User: The target is a type I restriction enzyme R protein N-terminal domain-containing protein from Cyanophyceae.

Target sequence: MQARNLEDVDFPDFVALDKDRQVILIAEVQGFPFDFKTKRAKENAISQLSDYLQAAKTLIPFAMLVDVEKIMIFKWDGKHLSEPILCLNTPDVLSHYEPEFSNKKIYNLYFRGLTEAWLRDLAYHWKLEIPPFTKKMANIGLLQLLEDGTTQAY

Starting minibinder: SLEERKKKEFLELLVFSVKYAREKKLSLRKTVKGLATVAVNIVDELSYEGAKEALIEFAENNEEFLEDIIDALRIHEDDDLADELEEYFAGR

Co-folded model of the target and the binder:
């Protein structure tokens, strides 16, 4: 694939940084009014993640796509974005940070903040001693990179 | 009809998306990306004519986003619809 000019590539909604401030994960979050309605729109979002990873100056090992139903995590090997290596039900995760998650419309900027809240809890335990799905995040190798790290929104 | 109700709802969603982006001071890139997502949803959820009518009505009142909508349609291989929008606005 032809290398793209970084100036032409959209920024992700946020990134996760390890303890050395290296980007280890890029994330796209689709909350109201920009939420996915169709499989084609979701496939386009995955393609955009792949384009960003290809254009990045460093190897970023993980990508995440989040809508109100599913959190999907992918692995990047430098050439190809994997099939999802972890797929979680979004309410099972984010209801820990917004108890009304399933009962109200979640606007895009707030949804980004909730997702960051979960990853930051995994990183430095600001709310829960054991955040949701800690074991599964460890099993895919992502938790170990997140520890003592943070997130950065765009 | 059901189709007409869905068309109205999607048009209102497009209009709200611009309002939301302005109120939250989203970057132009984020705004265009969001509108492109809604446009793809419209194409997938409405009939061809319903999608065309909704996108034309939106773009008539939001001409600064016309080219971005057309670009989104072409990226997603909806070239016939993109051509119709170009012809409609070129003929005005």
């Amino acid at each position: 694939m032809q290398a793209r000019n970084l100036e032409d590539v959209d920024f992700p909604d946020f990134v996760a940084l390890d303890k050395d401030r290296q980007v280890i994960l890029i994330a796209e979050v689709q909350g109201f009014p920009f939420d996915f309605k169709t499989k084609r729109a979701k496939e386009n979002a995955i393609s955009q993640l792949s384009d960003y990873l290809q254009a990045a100056k460093t190897l970023i090992p993980f990508a995440m796509l989040v809508d109100v139903e599913k959190i999907m995590i992918f692995k990047w090997d430098g050439k190809h974005l994997s099939e999802p290596i972890l797929c979680l039900n979004t309410p099972d995760v984010l209801s820990h940070y917004e108890p009304e998650f399933s009962n109200k419309k979640i606007y895009n900027l707030y949804f980004r903040g909730l997702t960051e809240a979960w990853l930051r809890d995994l990183a430095y335990h600001w709310k829960l001693e054991i955040p949701p799905f800690t074991k599964k995040m460890a099993n895919i190798g992502l938790l170990q990179l997140l520890e003592d790290g943070t997130t950065q929104a765009y | 009809s059901l189709e007409e109700r869905k068309k109205k709802e999607f048009l209102e969603l497009l209009v709200f998306s611009v309002k939301y982006a302005r109120e939250k001071k989203l970057s132009l890139r984020k705004t265009v990306k969001g509108l492109a997502t809604v446009a793809v949803n419209i194409v997938d959820e409405l009939s061809y004519e319903g999608a065309k009518e909704a996108l034309i009505e939106f773009a008539e009142n939001n001409e600064e986003f016309l080219e971005d909508i057309i670009d989104a349609l072409r990226i997603h291989e909806d070239d016939d619809l993109a051509d119709e929008l170009e012809e409609y606005f070129a003929g005005r």

Every structure and effect discussed here comes from computational prediction, not measurement.

If we swap the binder's Y to N at position 20, T to D at 37 and D to E at 44, do we lose affinity?

Reply: Yes, predicted affinity falls sharply, so the start remains the baseline. Y20, on helix 1, rests against target P33, F34, Y107 and N108 and hydrogen bonds to the backbone of N108 and L109. On helix 2, T37 only grazes the target, while D44 pairs with target R40. Losing the aromatic ring may be costly, but the mutant has no reliable pose to inspect.

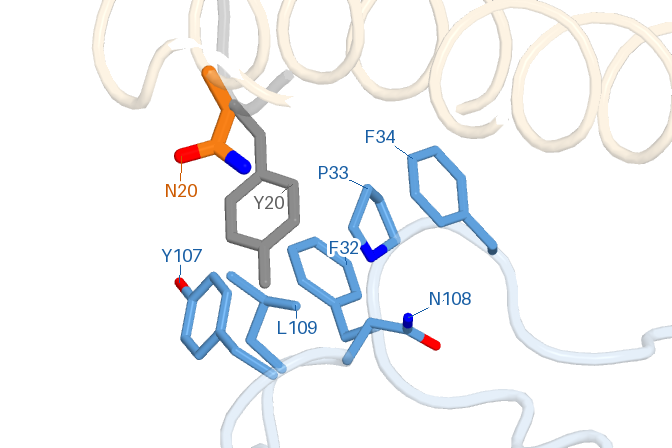
Y to N at position 20, overlaid on the earlier pose, with the old side chain gray, the new one orange and target residues including P33, F34 and Y107 blue. Each close-up shows one of several predicted models, with close polar atoms joined by dashes; a bond that most other predictions lack is treated as absent in the text.

User: Real talk, are F to W at position 16 and K to R at 24 bad news for binding?

Reply: Yes, predicted binding suffers badly. On helix 1, F16 sits against target F32, P33 and Y107, and K24 against target L109. Tryptophan might be too bulky there, though the mutant cannot be placed with confidence and either swap could be responsible.

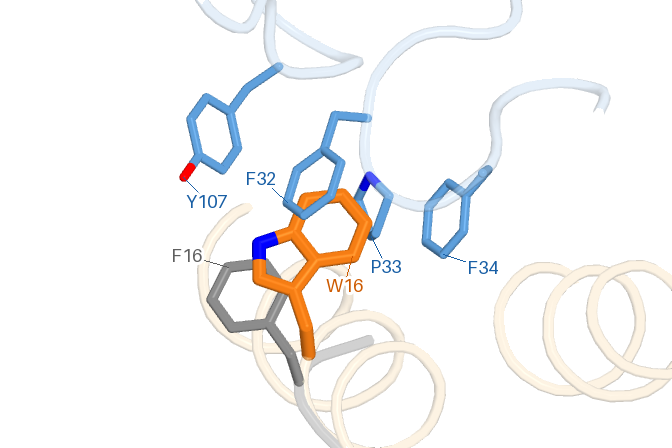
F to W at position 16, overlaid on the earlier pose beside target F32, P33, F34 and Y107.

User: Would K to N at position 24 and L to Y at 28 be worth keeping?

Reply: Yes, predicted binding improves, and this becomes the baseline. N24 leans on target L109 just as K24 did, and neither residue at position 28, on helix 2, makes a consistent target contact here. The contacts leave the gain unexplained.

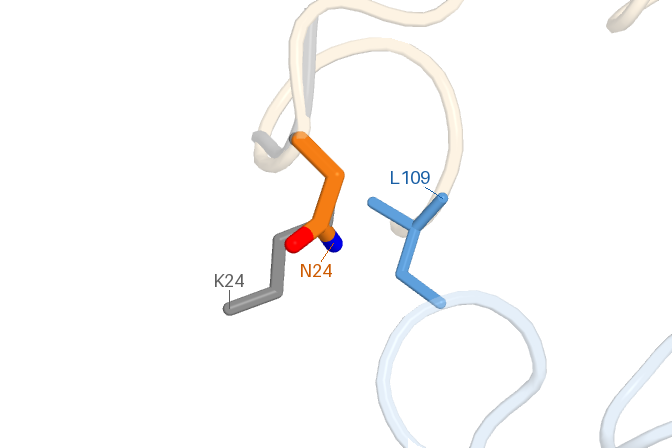
K to N at position 24, beside target L109.

User: If we swap Y to R at position 20, V to D at 40 and E to N at 45, do we lose affinity?

Reply: Yes, modelled affinity falls steeply, and no dependable pose emerges. Y20's ring gives way to a flexible, charged chain, probably a poor match for target P33 and F34. On helix 2, V40 had only brushed target R40 and N44, and E45 lay against target T38, but those swaps may contribute too.

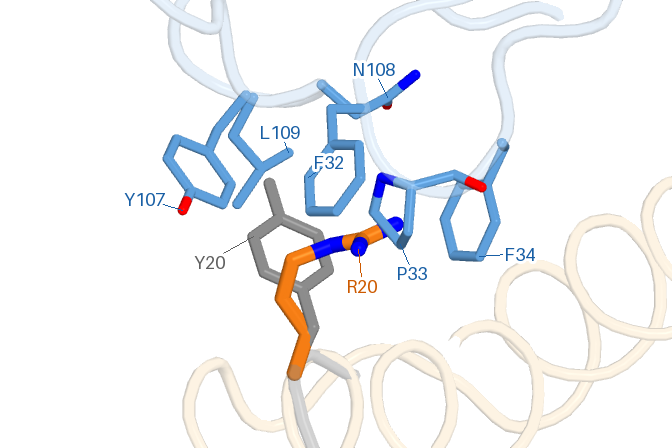
Y to R at position 20, overlaid on the earlier pose near target P33, F34, Y107 and L109.

User: Are Y to T at position 20 and H to I at 76 bad news?

Reply: Yes, computed binding suffers greatly, and the binder's placement is uncertain. Threonine is probably too short to cover Y20's patch. Isoleucine's side chain also cannot reproduce the hydrogen bond from H76, on helix 4, to target N44.

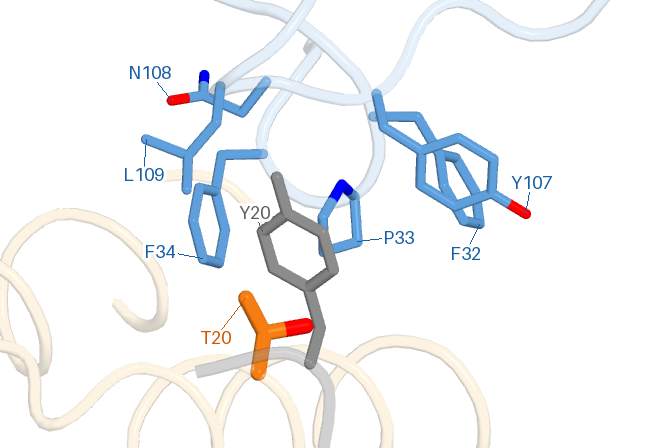
Y to T at position 20, overlaid on the earlier pose near target F34, Y107 and N108.

User: Would N to R at position 41 and V to A at 43 be worth adopting?

Reply: No, predicted binding declines sharply. Both lie on helix 2, where N41 meets target F36 and V43 skims target R40. A long, positive arginine may fit poorly near target K37 and R40, but there is no trustworthy pose to confirm that.

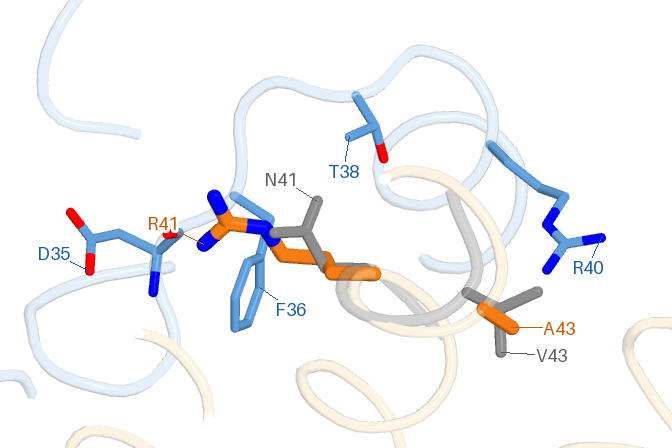
N to R at position 41 and V to A at 43, overlaid on the earlier pose with target D35, F36, T38 and R40.

User: Do we lose affinity with F to M at position 16 and Y to L at 20?

Reply: Yes, expected affinity drops a long way, leaving no reliable pose. Both binder rings had rested on target P33 and Y107. Their replacements are still hydrophobic, which suggests that this patch needs a particular shape, or Y20's hydrogen bonding, as well.

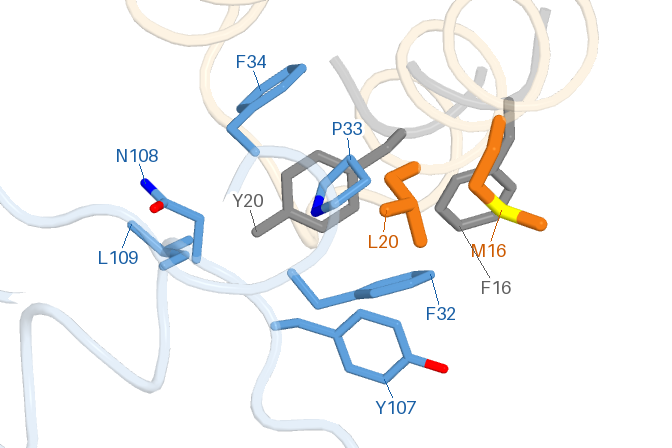
Y to L at position 20 and F to M at 16, near target F32, P33, F34 and Y107.

User: Real talk, are F to V at position 16, K to W at 30 and E to T at 45 bad news?

Reply: Yes, predicted binding suffers heavily, and the pose is unresolved. K30, on helix 2, formed a salt bridge with target D13, which bulky, neutral tryptophan cannot do. The other swaps shorten side chains that touched target F32 and T38, so the blame cannot be assigned to one.

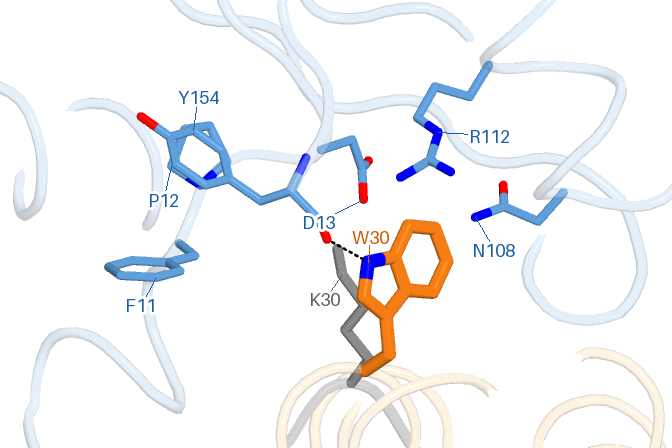
K to W at position 30, with target residues including D13, R112 and Y154.

User: Would T to E at position 37 be worth keeping on its own?

Reply: No, modelled binding declines. In the baseline, T37 nestles against target F36. The mutant docks differently, with E37 just grazing target F34, Y107 and N108. A longer, charged side chain seems ill suited to this aromatic surface.

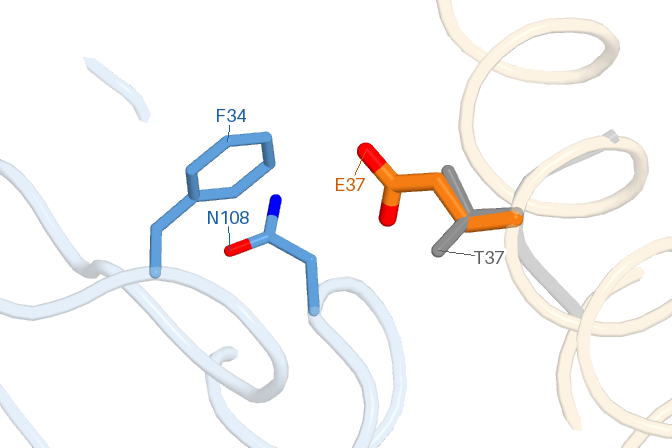
T to E at position 37, with the old binder overlaid on the new pose near target F34 and N108.

User: If we swap D to E at position 78, do we lose affinity?

Reply: No, we gain predicted affinity, and E78 joins the baseline. This loop residue keeps its salt bridge to target R40 and now also lies against that arginine, as does binder H76. The extra methylene probably gives the same charge a more comfortable reach.

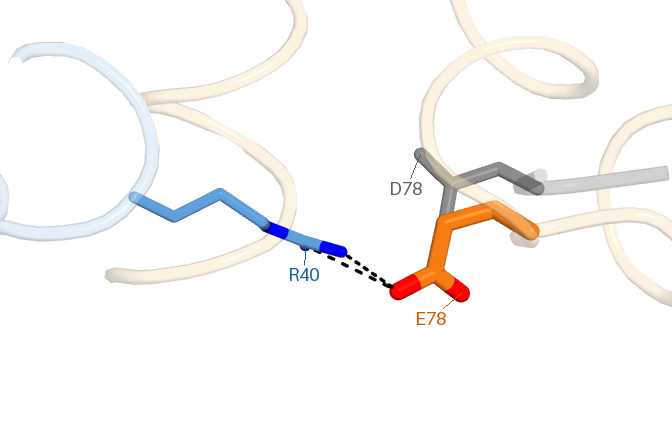
D to E at position 78, beside target R40.

User: Are F to V at position 10, L to K at 13 and R to K at 29 bad news?

Reply: Yes, computed binding suffers badly. On helix 1, V10 loses F10's faint touch on target K37. K13 keeps L13's contacts with target F32 and P33, adding a hydrogen bond to P33's backbone and a salt bridge to D35, but sits near the target's positive K37. On helix 2, K29 still touches target D10 but loses R29's packing and backbone hydrogen bond with D8. Repulsion and lost contacts may outweigh the new bonds.

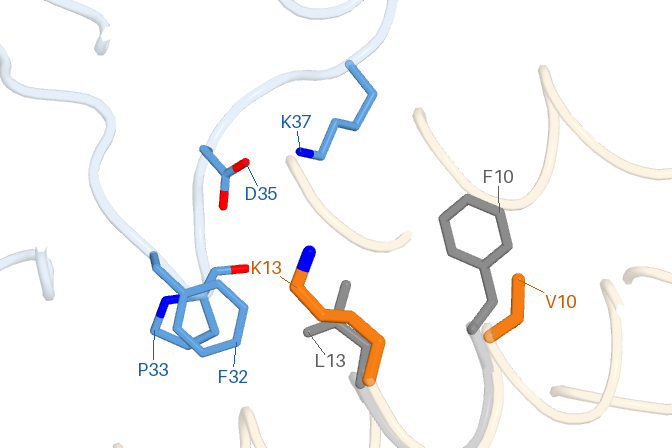
L to K at position 13 and F to V at 10, with target F32, P33, D35 and K37.

User: Would F to Y at position 10, F to V at 16 and K to R at 30 be worth keeping?

Reply: Yes, predicted binding improves, and all three enter the baseline. Y10 settles against target K37, which F10 only brushed. R30 keeps the salt bridge to target D13 and reaches Y154, touching it and bonding to its backbone, despite the target's positive R112 nearby. V16 retains target F32 but loses P33 and Y107. The gains at 10 and 30 may drive the result, though neither is isolated. Valine is evidently tolerable at 16 here, casting suspicion on its earlier companions, W30 and T45.

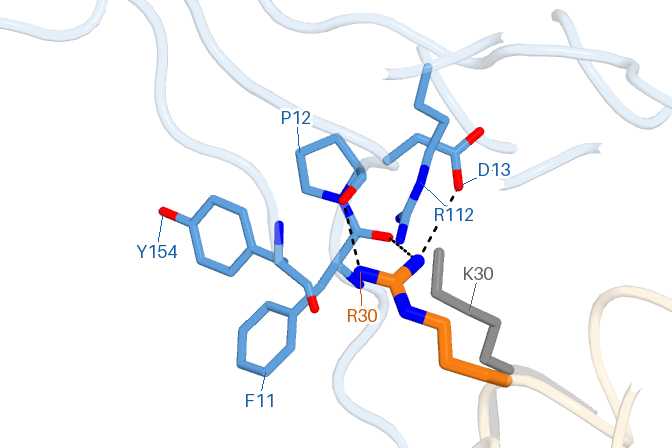
K to R at position 30, with target F11, P12, D13, R112 and Y154.

User: If we swap L to I at position 13 and H to A at 76, do we lose affinity?

Reply: No, modelled affinity rises, making this the baseline. I13 only skims target P33, where L13 rested on F32 and P33. A76 gives up H76's hydrogen bond and packing with target N44, and merely grazes R40. Binder V16 now reaches target P33, but contacts are mostly lost, so they don't explain the improvement.

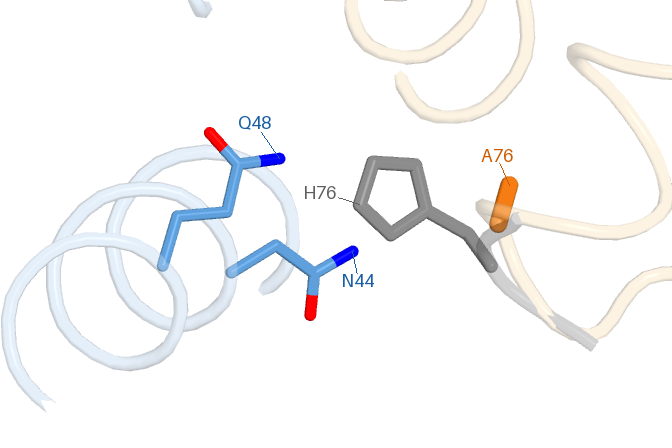
H to A at position 76, near target N44 and Q48.

User: Real talk, are R to Q at position 30, V to A at 40 and D to E at 44 bad news?

Reply: Yes, predicted binding suffers severely. Neutral Q30 loses the salt bridge to target D13 and the hydrogen bond to Y154. E44 bonds to target R40's backbone but lacks D44's salt bridge to R40 and hydrogen bond to T38. A40 keeps V40's partners, target R40 and A41, so the missing charge pairs are the likelier cause.

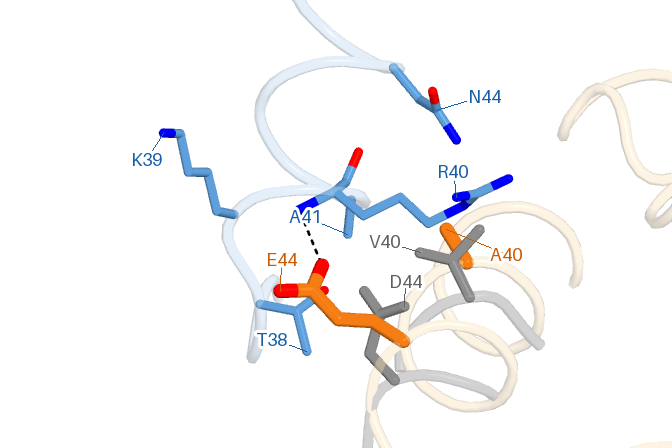
D to E at position 44 and V to A at 40, with target residues including T38, R40 and A41.

User: Would R to K at position 30, V to T at 40 and N to E at 41 be worth adopting?

Reply: No, expected binding declines steeply. K30 keeps R30's bonds to target D13 and Y154 but no longer lies against Y154, and T40 loses target A41. In the baseline, N41 hydrogen bonds to the backbone of target D35 and K37 and touches F36 and K37; E41 meets only target T38. Glutamate cannot donate hydrogen bonds as an amide does, which may explain part of the loss.

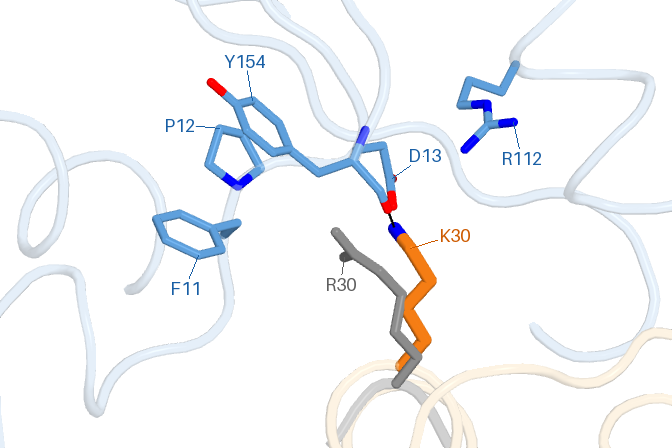
R to K at position 30, near target D13, R112 and Y154.

User: Do we lose affinity with L to Y at position 35?

Reply: Yes, predicted affinity falls sharply. Either residue at this helix 2 position makes only glancing contact with target F34, so the interface offers no explanation. The larger ring might disturb the binder's own packing.

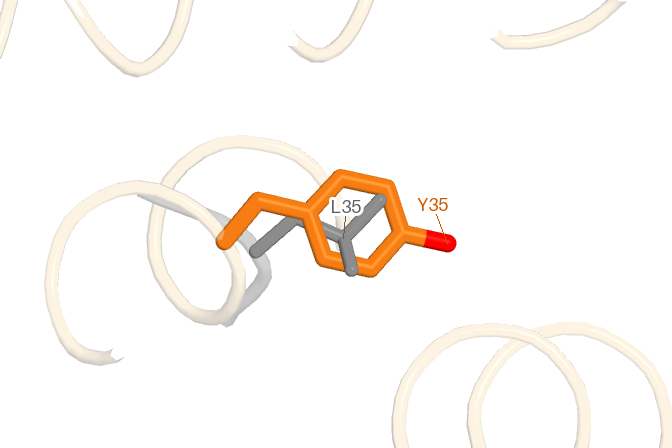
L to Y at position 35, with no target residue close enough to draw.

User: Are N to H at position 24, Y to M at 28 and E to R at 45 bad news?

Reply: Yes, computed binding suffers greatly. In this baseline, Y28 hydrogen bonds to target R4 and lies against R4 and L6; M28 keeps only the packing with R4. H24 and R45 preserve the contacts with target L109 and T38. Losing the tyrosine could matter, as could adding positive charge near the target's basic stretch around K37.

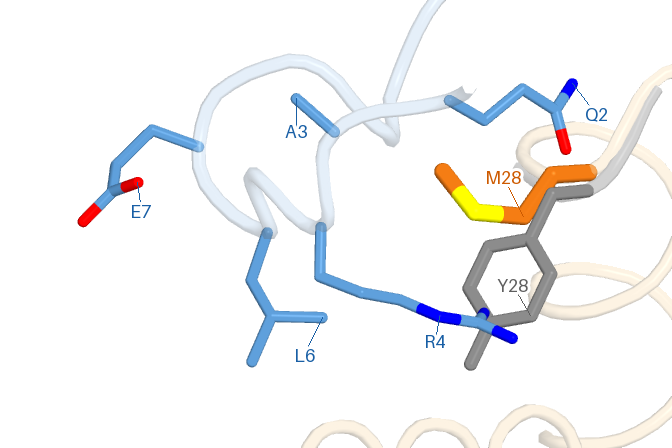
Y to M at position 28, with target residues including R4 and L6.

User: Which design comes out best overall?

Reply: The baseline carrying Y10, I13, V16, N24, Y28, R30, A76 and E78. It is predicted to bind far better than the start, with a confidently modelled interface.

Its sequence: SLEERKKKEYLEILVVSVKYARENKLSYRRTVKGLATVAVNIVDELSYEGAKEALIEFAENNEEFLEDIIDALRIAEEDDLADELEEYFAGR

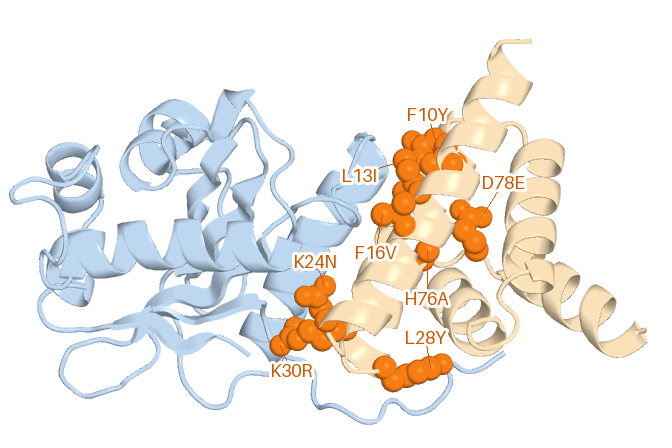
The final complex, with the target pale blue, the binder pale orange and side chains that differ from the start as orange spheres.

User: So what does this target want from a binder?

Reply: The predictions favor tyrosine at binder position 20, covering target P33, F34 and Y107 and bonding to L109's backbone. Every mutant replacing it fares far worse, though each carries other swaps. Hydrophobic binder residues V16, L26 and V38 complete that patch, while compact, neutral T37 and the amide of N41 suit the target loop around F36.

Around this core, they favor complementary charges: binder R30 and K33 for target D13 and E28, binder D44 and E78 for target R40, and binder E67 and D71, alongside Y28, for target R4. Length matters too, with glutamate preferred to aspartate at 78.

They argue against glutamate at binder position 37 and tyrosine at 35. Less certainly, since those swaps come in groups, they also disfavor charge at 41, lysine at 13 and losing the positive charge at 30.